# Fitting a minibinder to a cupin

An arginine stands out on one strand of the target, a cupin from Actinomycetes, where it forms salt bridges with two acidic side chains of an 86-residue minibinder. Every structure and binding outcome here is computed, not measured.

Target sequence: MAEMTLESIGTHQLDAAKNSPNGRASRTLHSGARLRQTLMALTAGTRCDEHQSEGDATVQCLRGRVRLNAGERSILVEEGTLVDVPPWRHDLVADEDSLVILTVGLG

Starting binder: SEVEKYLSKLSPIEQDEVLEEFLQKKIKEYKNDPGYRSAYRKADSLLQQLEIGLLSAKEVLNLIIKIFDGPFVRALLNFVISFANQ

That arginine is Arg24. The binder's helix 3 runs past it toward target His51 and Leu102, while helix 2 stretches from target Ser31 to the loop holding Pro21. Each variant makes substitutions in the current lead, the best binder so far, beginning with the starting design.

## 1. L47Q

Binder Leu47, on helix 3, only grazes target Asn22 and Arg24. Is predicted binding preserved in the L47Q variant?

Result: Preserved and greatly improved, by prediction. Gln47 hydrogen-bonds to both target residues, so an amide probably suits this polar spot better than a hydrocarbon. This variant becomes the current lead.

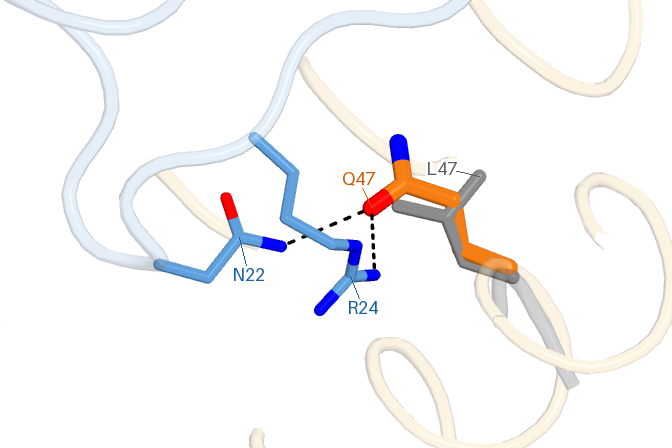
L47Q beside target Asn22 and Arg24, with the old side chain gray, the new one orange and target residues blue. Dashes in these pictures mark polar contacts in a single prediction; the text follows the consensus of the predictions, so the two can differ.

## 2. I27M+Q49R+L50Q

Binder Ile27, on helix 2, rests on target Pro21. On helix 3, Gln49 brushes target His51 and the Leu50 backbone hydrogen-bonds to target Arg36. In which direction does I27M+Q49R+L50Q shift affinity?

Result: Downward; predicted affinity drops, and the lead stands. Arg49 packs against target His51, but Met27 scarcely reaches Pro21 and Gln50 loses the backbone bond. These losses may outweigh the gain, though no substitution is isolated.

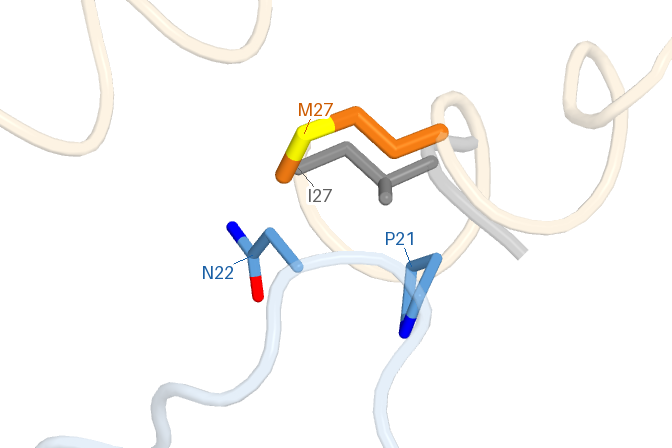
I27M beside target Pro21 and Asn22.

## 3. G53A

Binder Gly53, in the loop after helix 3, lightly contacts target Arg36, Val104 and Leu106. Is G53A worth synthesizing for tighter binding?

Result: No, it is predicted to bind far worse, and no reliable complex emerges. The loop may need a backbone shape that favors glycine, or may lack room for a methyl group.

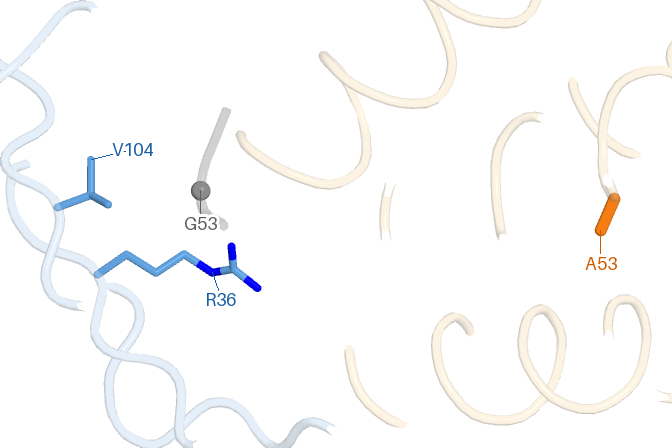
G53A, laid onto the earlier design's pose, near target Arg36 and Val104.

## 4. E20Y+Q48S+I52F

Binder Glu20, on helix 2, grazes target Ser26. On helix 3, Gln48 contacts target Arg24 and hydrogen-bonds to Asp49, while Ile52 rests on target His51 and Leu102. Is the effect of E20Y+Q48S+I52F on affinity positive, negative, or null?

Result: Positive, as computed, and all three substitutions join L47Q in the current lead. Tyr20 packs against target Ser26, Ser48 hydrogen-bonds to target His51, and Phe52 adds target Cys48 and Leu92 to isoleucine's partners. The ring plausibly fills this pocket better, but this variant cannot apportion credit.

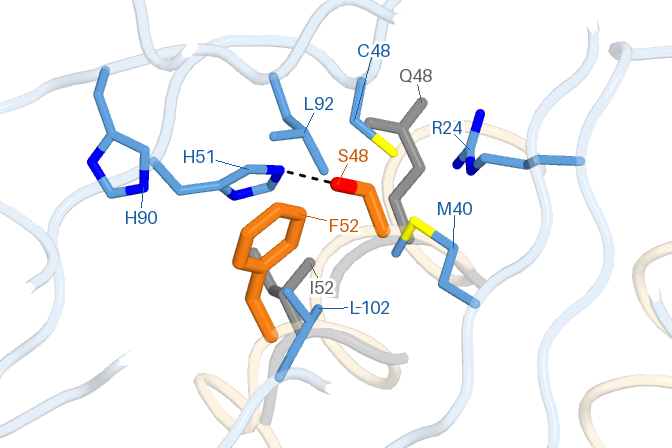
I52F and Q48S among target Arg24, Cys48, His51, Leu92 and Leu102.

## 5. L54Q

Binder Leu54, in the loop, leans on target His51. How would binding shift if the binder took on L54Q?

Result: Predicted binding hardly shifts, so the lead keeps leucine. Gln54 retains the contact and adds a hydrogen bond to the backbone of target Gln52, which perhaps only repays the cost of shedding water.

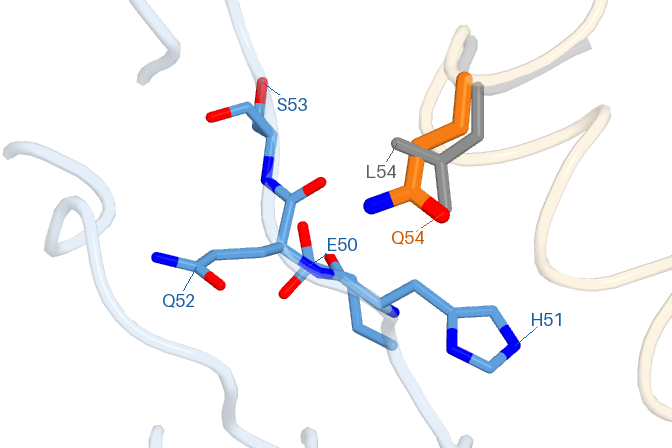
L54Q beside target His51 and Gln52.

## 6. S48F+F52I+G53A

Binder Ser48 hydrogen-bonds to target His51, Phe52 occupies the neighboring pocket, and Gly53 skims target Arg36 and Leu106. Is binding preserved in S48F+F52I+G53A?

Result: No, predicted binding is sharply reduced. Phe48 trades the hydrogen bond for packing on target Arg24, Met40 and Cys48, Ile52 keeps only target Leu102, and Ala53 meets target Arg36. G53A was harmful alone, but all three may contribute.

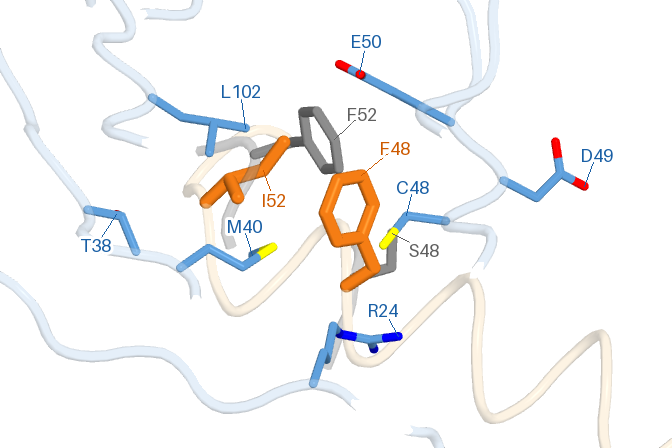
F52I and S48F near target Arg24, Met40, Cys48 and Leu102.

## 7. D16H+D44Y+Q49Y

Binder Asp16, on helix 2, hydrogen-bonds to target Thr28 and pairs with Arg36. Binder Asp44, on helix 3, does likewise with target Asn22 and Arg24, while Gln49 brushes target His51. Which way does D16H+D44Y+Q49Y move affinity?

Result: Steeply downward in the prediction, with no dependable placement of the binder. Removing two salt bridges while adding bulky rings is a plausible cause.

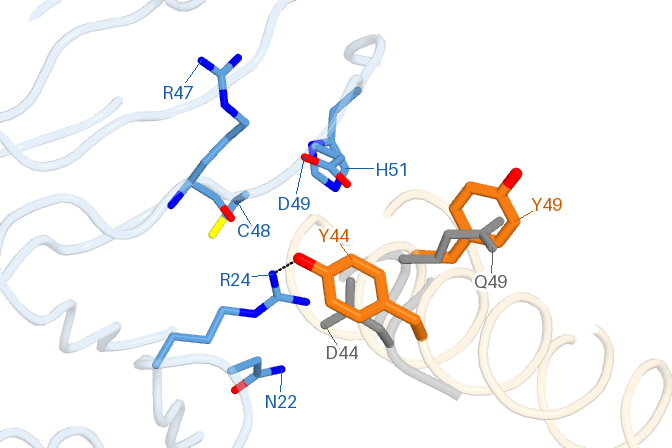
D44Y and Q49Y near target Asn22, Arg24 and His51.

## 8. S48F

Binder Ser48 makes its hydrogen bond with target His51. Is S48F alone worth making for tighter binding?

Result: No, it is expected to bind much worse. Phe48 contacts target Arg24, Met40 and Cys48 but loses the hydrogen bond, and helix 2 loses contacts with target Asn22, Ser26 and Thr28. The ring may wedge the binder out of position.

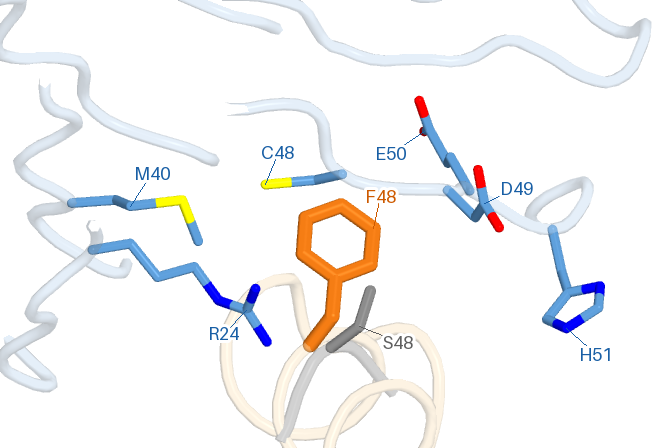
S48F among target Arg24, Met40, Cys48 and His51.

## 9. F52I

Binder Phe52 nestles among target Cys48, His51, Leu92 and Leu102. Is the effect of the reversion F52I positive, negative, or null?

Result: Strongly negative for predicted affinity. Ile52 touches target Glu50 and Leu102 but misses the rest of the pocket. This isolates the value of Phe52, whose larger, flat side chain probably fills space that isoleucine cannot.

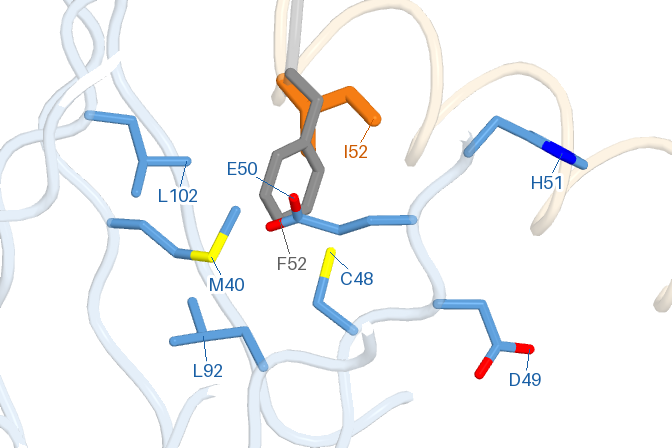
F52I among target Cys48, Glu50, His51, Leu92 and Leu102.

## 10. Q24W

Binder Gln24, on helix 2, lies against target Pro21 and hydrogen-bonds to Asn22. How would binding respond to Q24W?

Result: It is predicted to weaken greatly. Trp24 only grazes target Asn22, and binder Ile27 loses its packing there too. This target loop seems to suit a slim amide better than a broad ring.

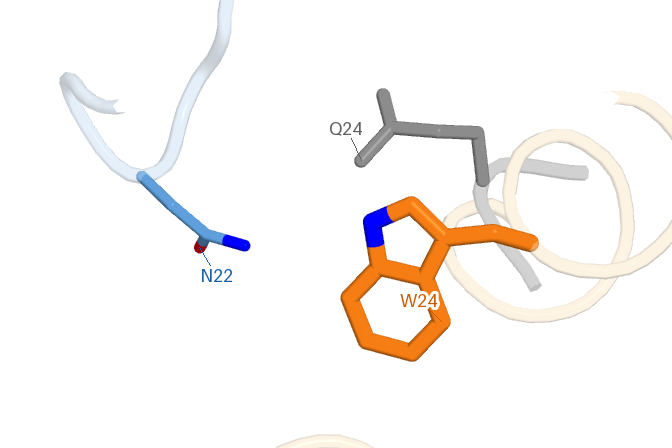
Q24W near target Asn22, with the old binder laid onto the new pose.

## 11. K28F+L50E+E51H

Binder Lys28, on helix 2, rests on target Pro21, and the Leu50 backbone bonds to target Arg36. Binder Glu51, on helix 3, pairs with target Arg24, hydrogen-bonds to Ser26 and contacts Met40. Does binding survive K28F+L50E+E51H?

Result: No, computed binding falls steeply, leaving no trustworthy pose. Losing the well-connected glutamate is a likely contributor, although the other substitutions cannot be cleared.

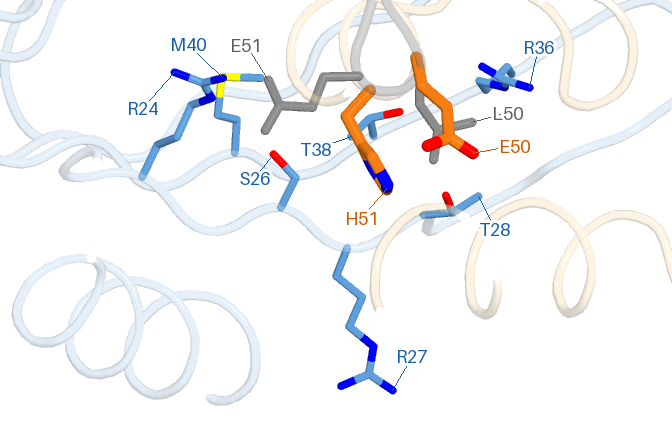
E51H and L50E near target Arg24, Ser26, Arg36 and Met40.

## 12. Q47H

In the current lead, binder Gln47 hydrogen-bonds only to target Asn22. In which direction does Q47H shift affinity?

Result: Downward; predicted affinity drops sharply. His47 makes only faint contact with target Asn22 and Arg24, and the backbone of binder Asp44 loses its bond to Arg24. New contacts from binder Tyr20 do not compensate. Polarity alone seems insufficient without glutamine's reach and flexibility.

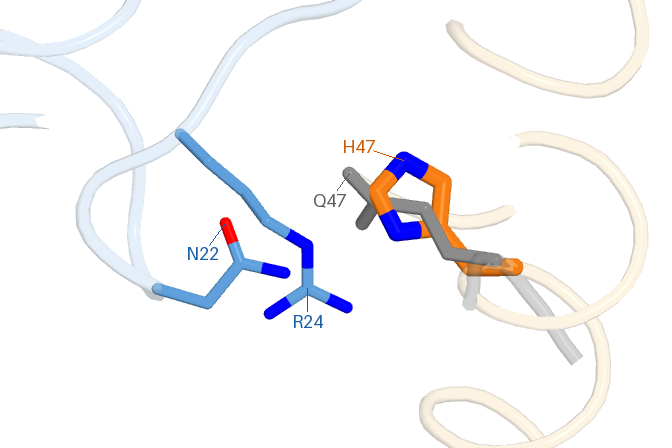
Q47H beside target Asn22 and Arg24.

## 13. I27M+D44N+E51Q

Binder Ile27 packs against target Pro21 and Asn22, while binder Asp44 and Glu51 both form salt bridges with target Arg24. Is I27M+D44N+E51Q worth synthesizing?

Result: No, its modelled binding is far worse. Asn44 and Gln51 hydrogen-bond to target Arg24, but both salt bridges vanish, and Met27 keeps only target Pro21. The lost charge pairing, a looser hold on the loop, or both could be responsible.

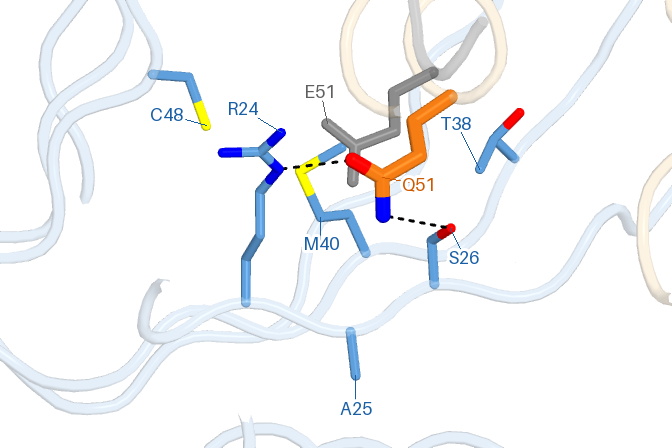
E51Q among target Arg24, Ser26, Thr38 and Met40.

## 14. P12S+D16K+D44L

Binder Pro12, on helix 2, skims target Ser31, while Asp16 and Asp44 pair with target Arg36 and Arg24, respectively. Is the effect of P12S+D16K+D44L positive, negative, or null?

Result: Very negative, as predicted, and the binder finds no convincing position. Lys16 may repel target Arg36, and the Leu44 side chain cannot replace aspartate's polar bonds.

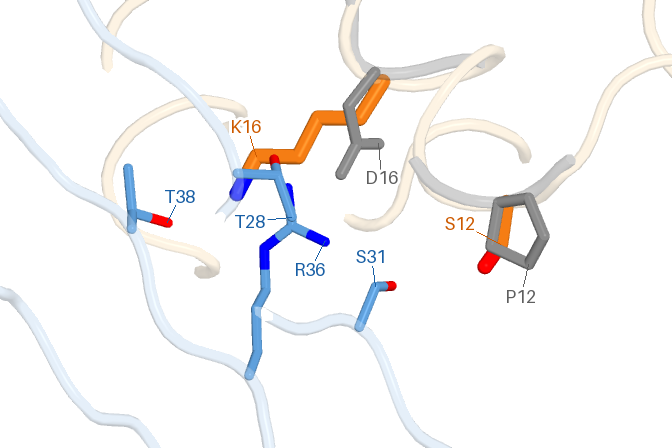
D16K and P12S, laid onto the earlier design's pose, near target Thr28, Ser31 and Arg36.

## 15. D16E+Q24D+L54G

Binder Asp16 engages target Thr28 and Arg36, Gln24 holds target Pro21 and Asn22, and Leu54 covers target His51. How would binding shift with D16E+Q24D+L54G?

Result: It is expected to weaken markedly. Glu16 keeps the salt bridge and adds a hydrogen bond to target Ser31, but Asp24 switches to target Ser20 and Gly54 leaves target His51. The contacts point toward the last two substitutions, without separating them.

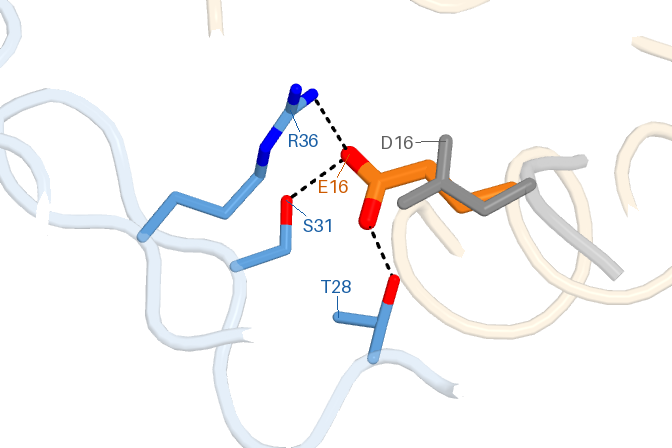
D16E beside target Thr28, Ser31 and Arg36.

## 16. D16Y+D44Y+L50W

Binder Asp16 and the Leu50 backbone both engage target Arg36, and Asp44 pairs with target Arg24. Is binding preserved in D16Y+D44Y+L50W?

Result: No, predicted binding is greatly reduced, and the pose is too uncertain to read. As in variant 7, rings replace two aspartates, probably crowding the interface as well as removing salt bridges.

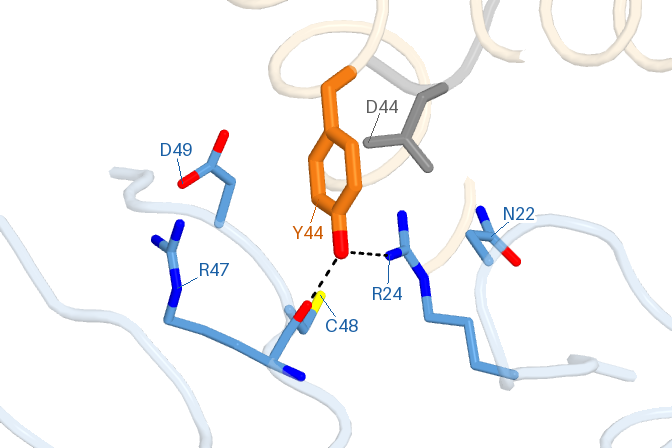
D44Y near target Asn22, Arg24 and Asp49.

## 17. E17V+F52Y+L54R

Binder Glu17, on helix 2, hydrogen-bonds to the backbone of target Thr28, while Phe52 in the pocket and Leu54 both contact target His51. Which way does E17V+F52Y+L54R move affinity?

Result: Far downward, by prediction, with no reliable contacts to explain why. Valine cannot make glutamate's hydrogen bond, and tyrosine's hydroxyl may fit the largely nonpolar pocket poorly.

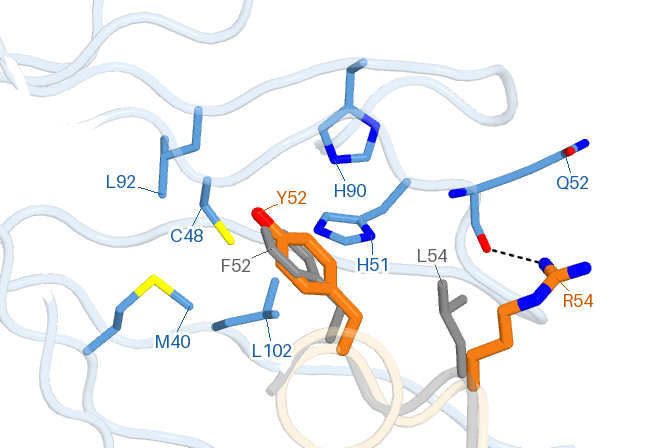
F52Y and L54R near target Cys48, His51, Leu92 and Leu102.

## 18. K28W+Q47W+F52M

Binder Lys28 leans on target Pro21, Gln47 bonds to target Asn22, and Phe52 sits in the pocket by target Leu92. Is K28W+Q47W+F52M worth making for tighter binding?

Result: No, it is predicted to bind far worse and yields no credible complex. Replacing either Gln47 or Phe52 was costly before, so losing both may explain this.

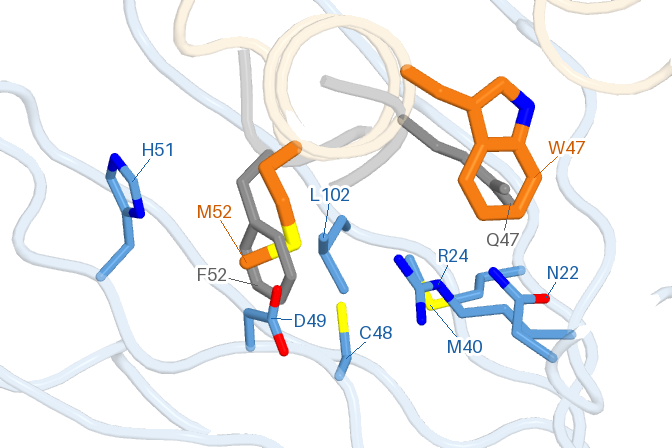
F52M and Q47W near target Asn22, Arg24, His51 and Leu102.

## 19. D44N

Binder Asp44 hydrogen-bonds to target Asn22 and pairs with Arg24, but also lies near the like-charged target Asp49. Is the effect of D44N positive, negative, or null?

Result: Essentially null for predicted affinity, so the lead keeps aspartate. Asn44 loses the salt bridge but retains the hydrogen bond to target Asn22 and its backbone bond to Arg24. Relief from repulsion may offset the loss. The drop in variant 13 therefore probably involves I27M or E51Q, perhaps together with D44N.

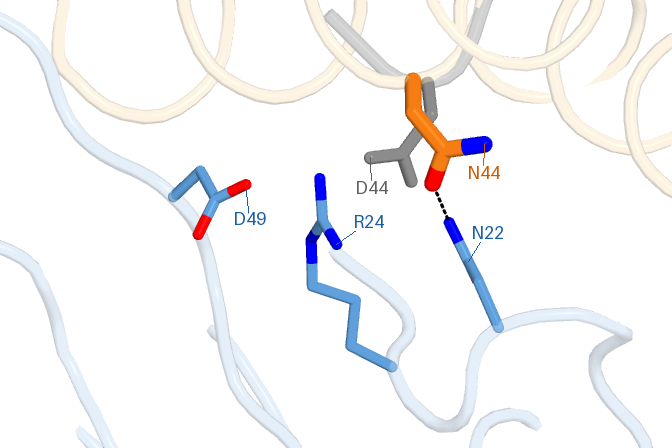
D44N among target Asn22, Arg24 and Asp49.

## What this target wants

The best design is variant 4, carrying E20Y+L47Q+Q48S+I52F. Its interface is confidently modelled, and it is predicted to bind far better than the start.

Final binder: SEVEKYLSKLSPIEQDEVLYEFLQKKIKEYKNDPGYRSAYRKADSLQSQLEFGLLSAKEVLNLIIKIFDGPFVRALLNFVISFANQ

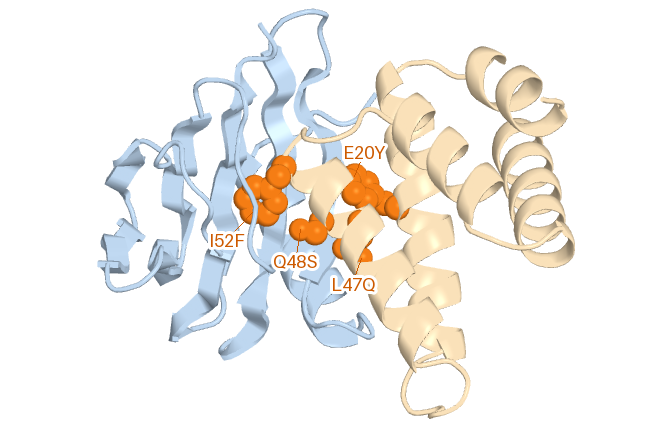
The final complex, with the target pale blue, the binder pale orange and side chains that differ from the start as orange spheres.

On the binder's helix 3, the predictions favor phenylalanine at 52, in the pocket of target Cys48, His51, Leu92 and Leu102, and glutamine at 47, reaching target Asn22. At binder position 48, small, polar serine fares far better than phenylalanine. Binder Glu51 appears to be a valuable partner for target Arg24, though it is never changed alone. Binder position 44 accepts aspartate or asparagine, and the loop after the helix favors glycine at 53 while tolerating leucine or glutamine at 54.

On helix 2, the predictions favor Gln24 against target Pro21 and Asn22. Combined substitutions give weaker support to binder Ile27 on that same loop, Tyr20 on target Ser26, and an acid at 16 facing target Arg36.

The predictions argue against large rings at binder positions 24 and 48, histidine or leucine at 47, isoleucine at 52, alanine at 53, and removing several arginine-facing acids at once.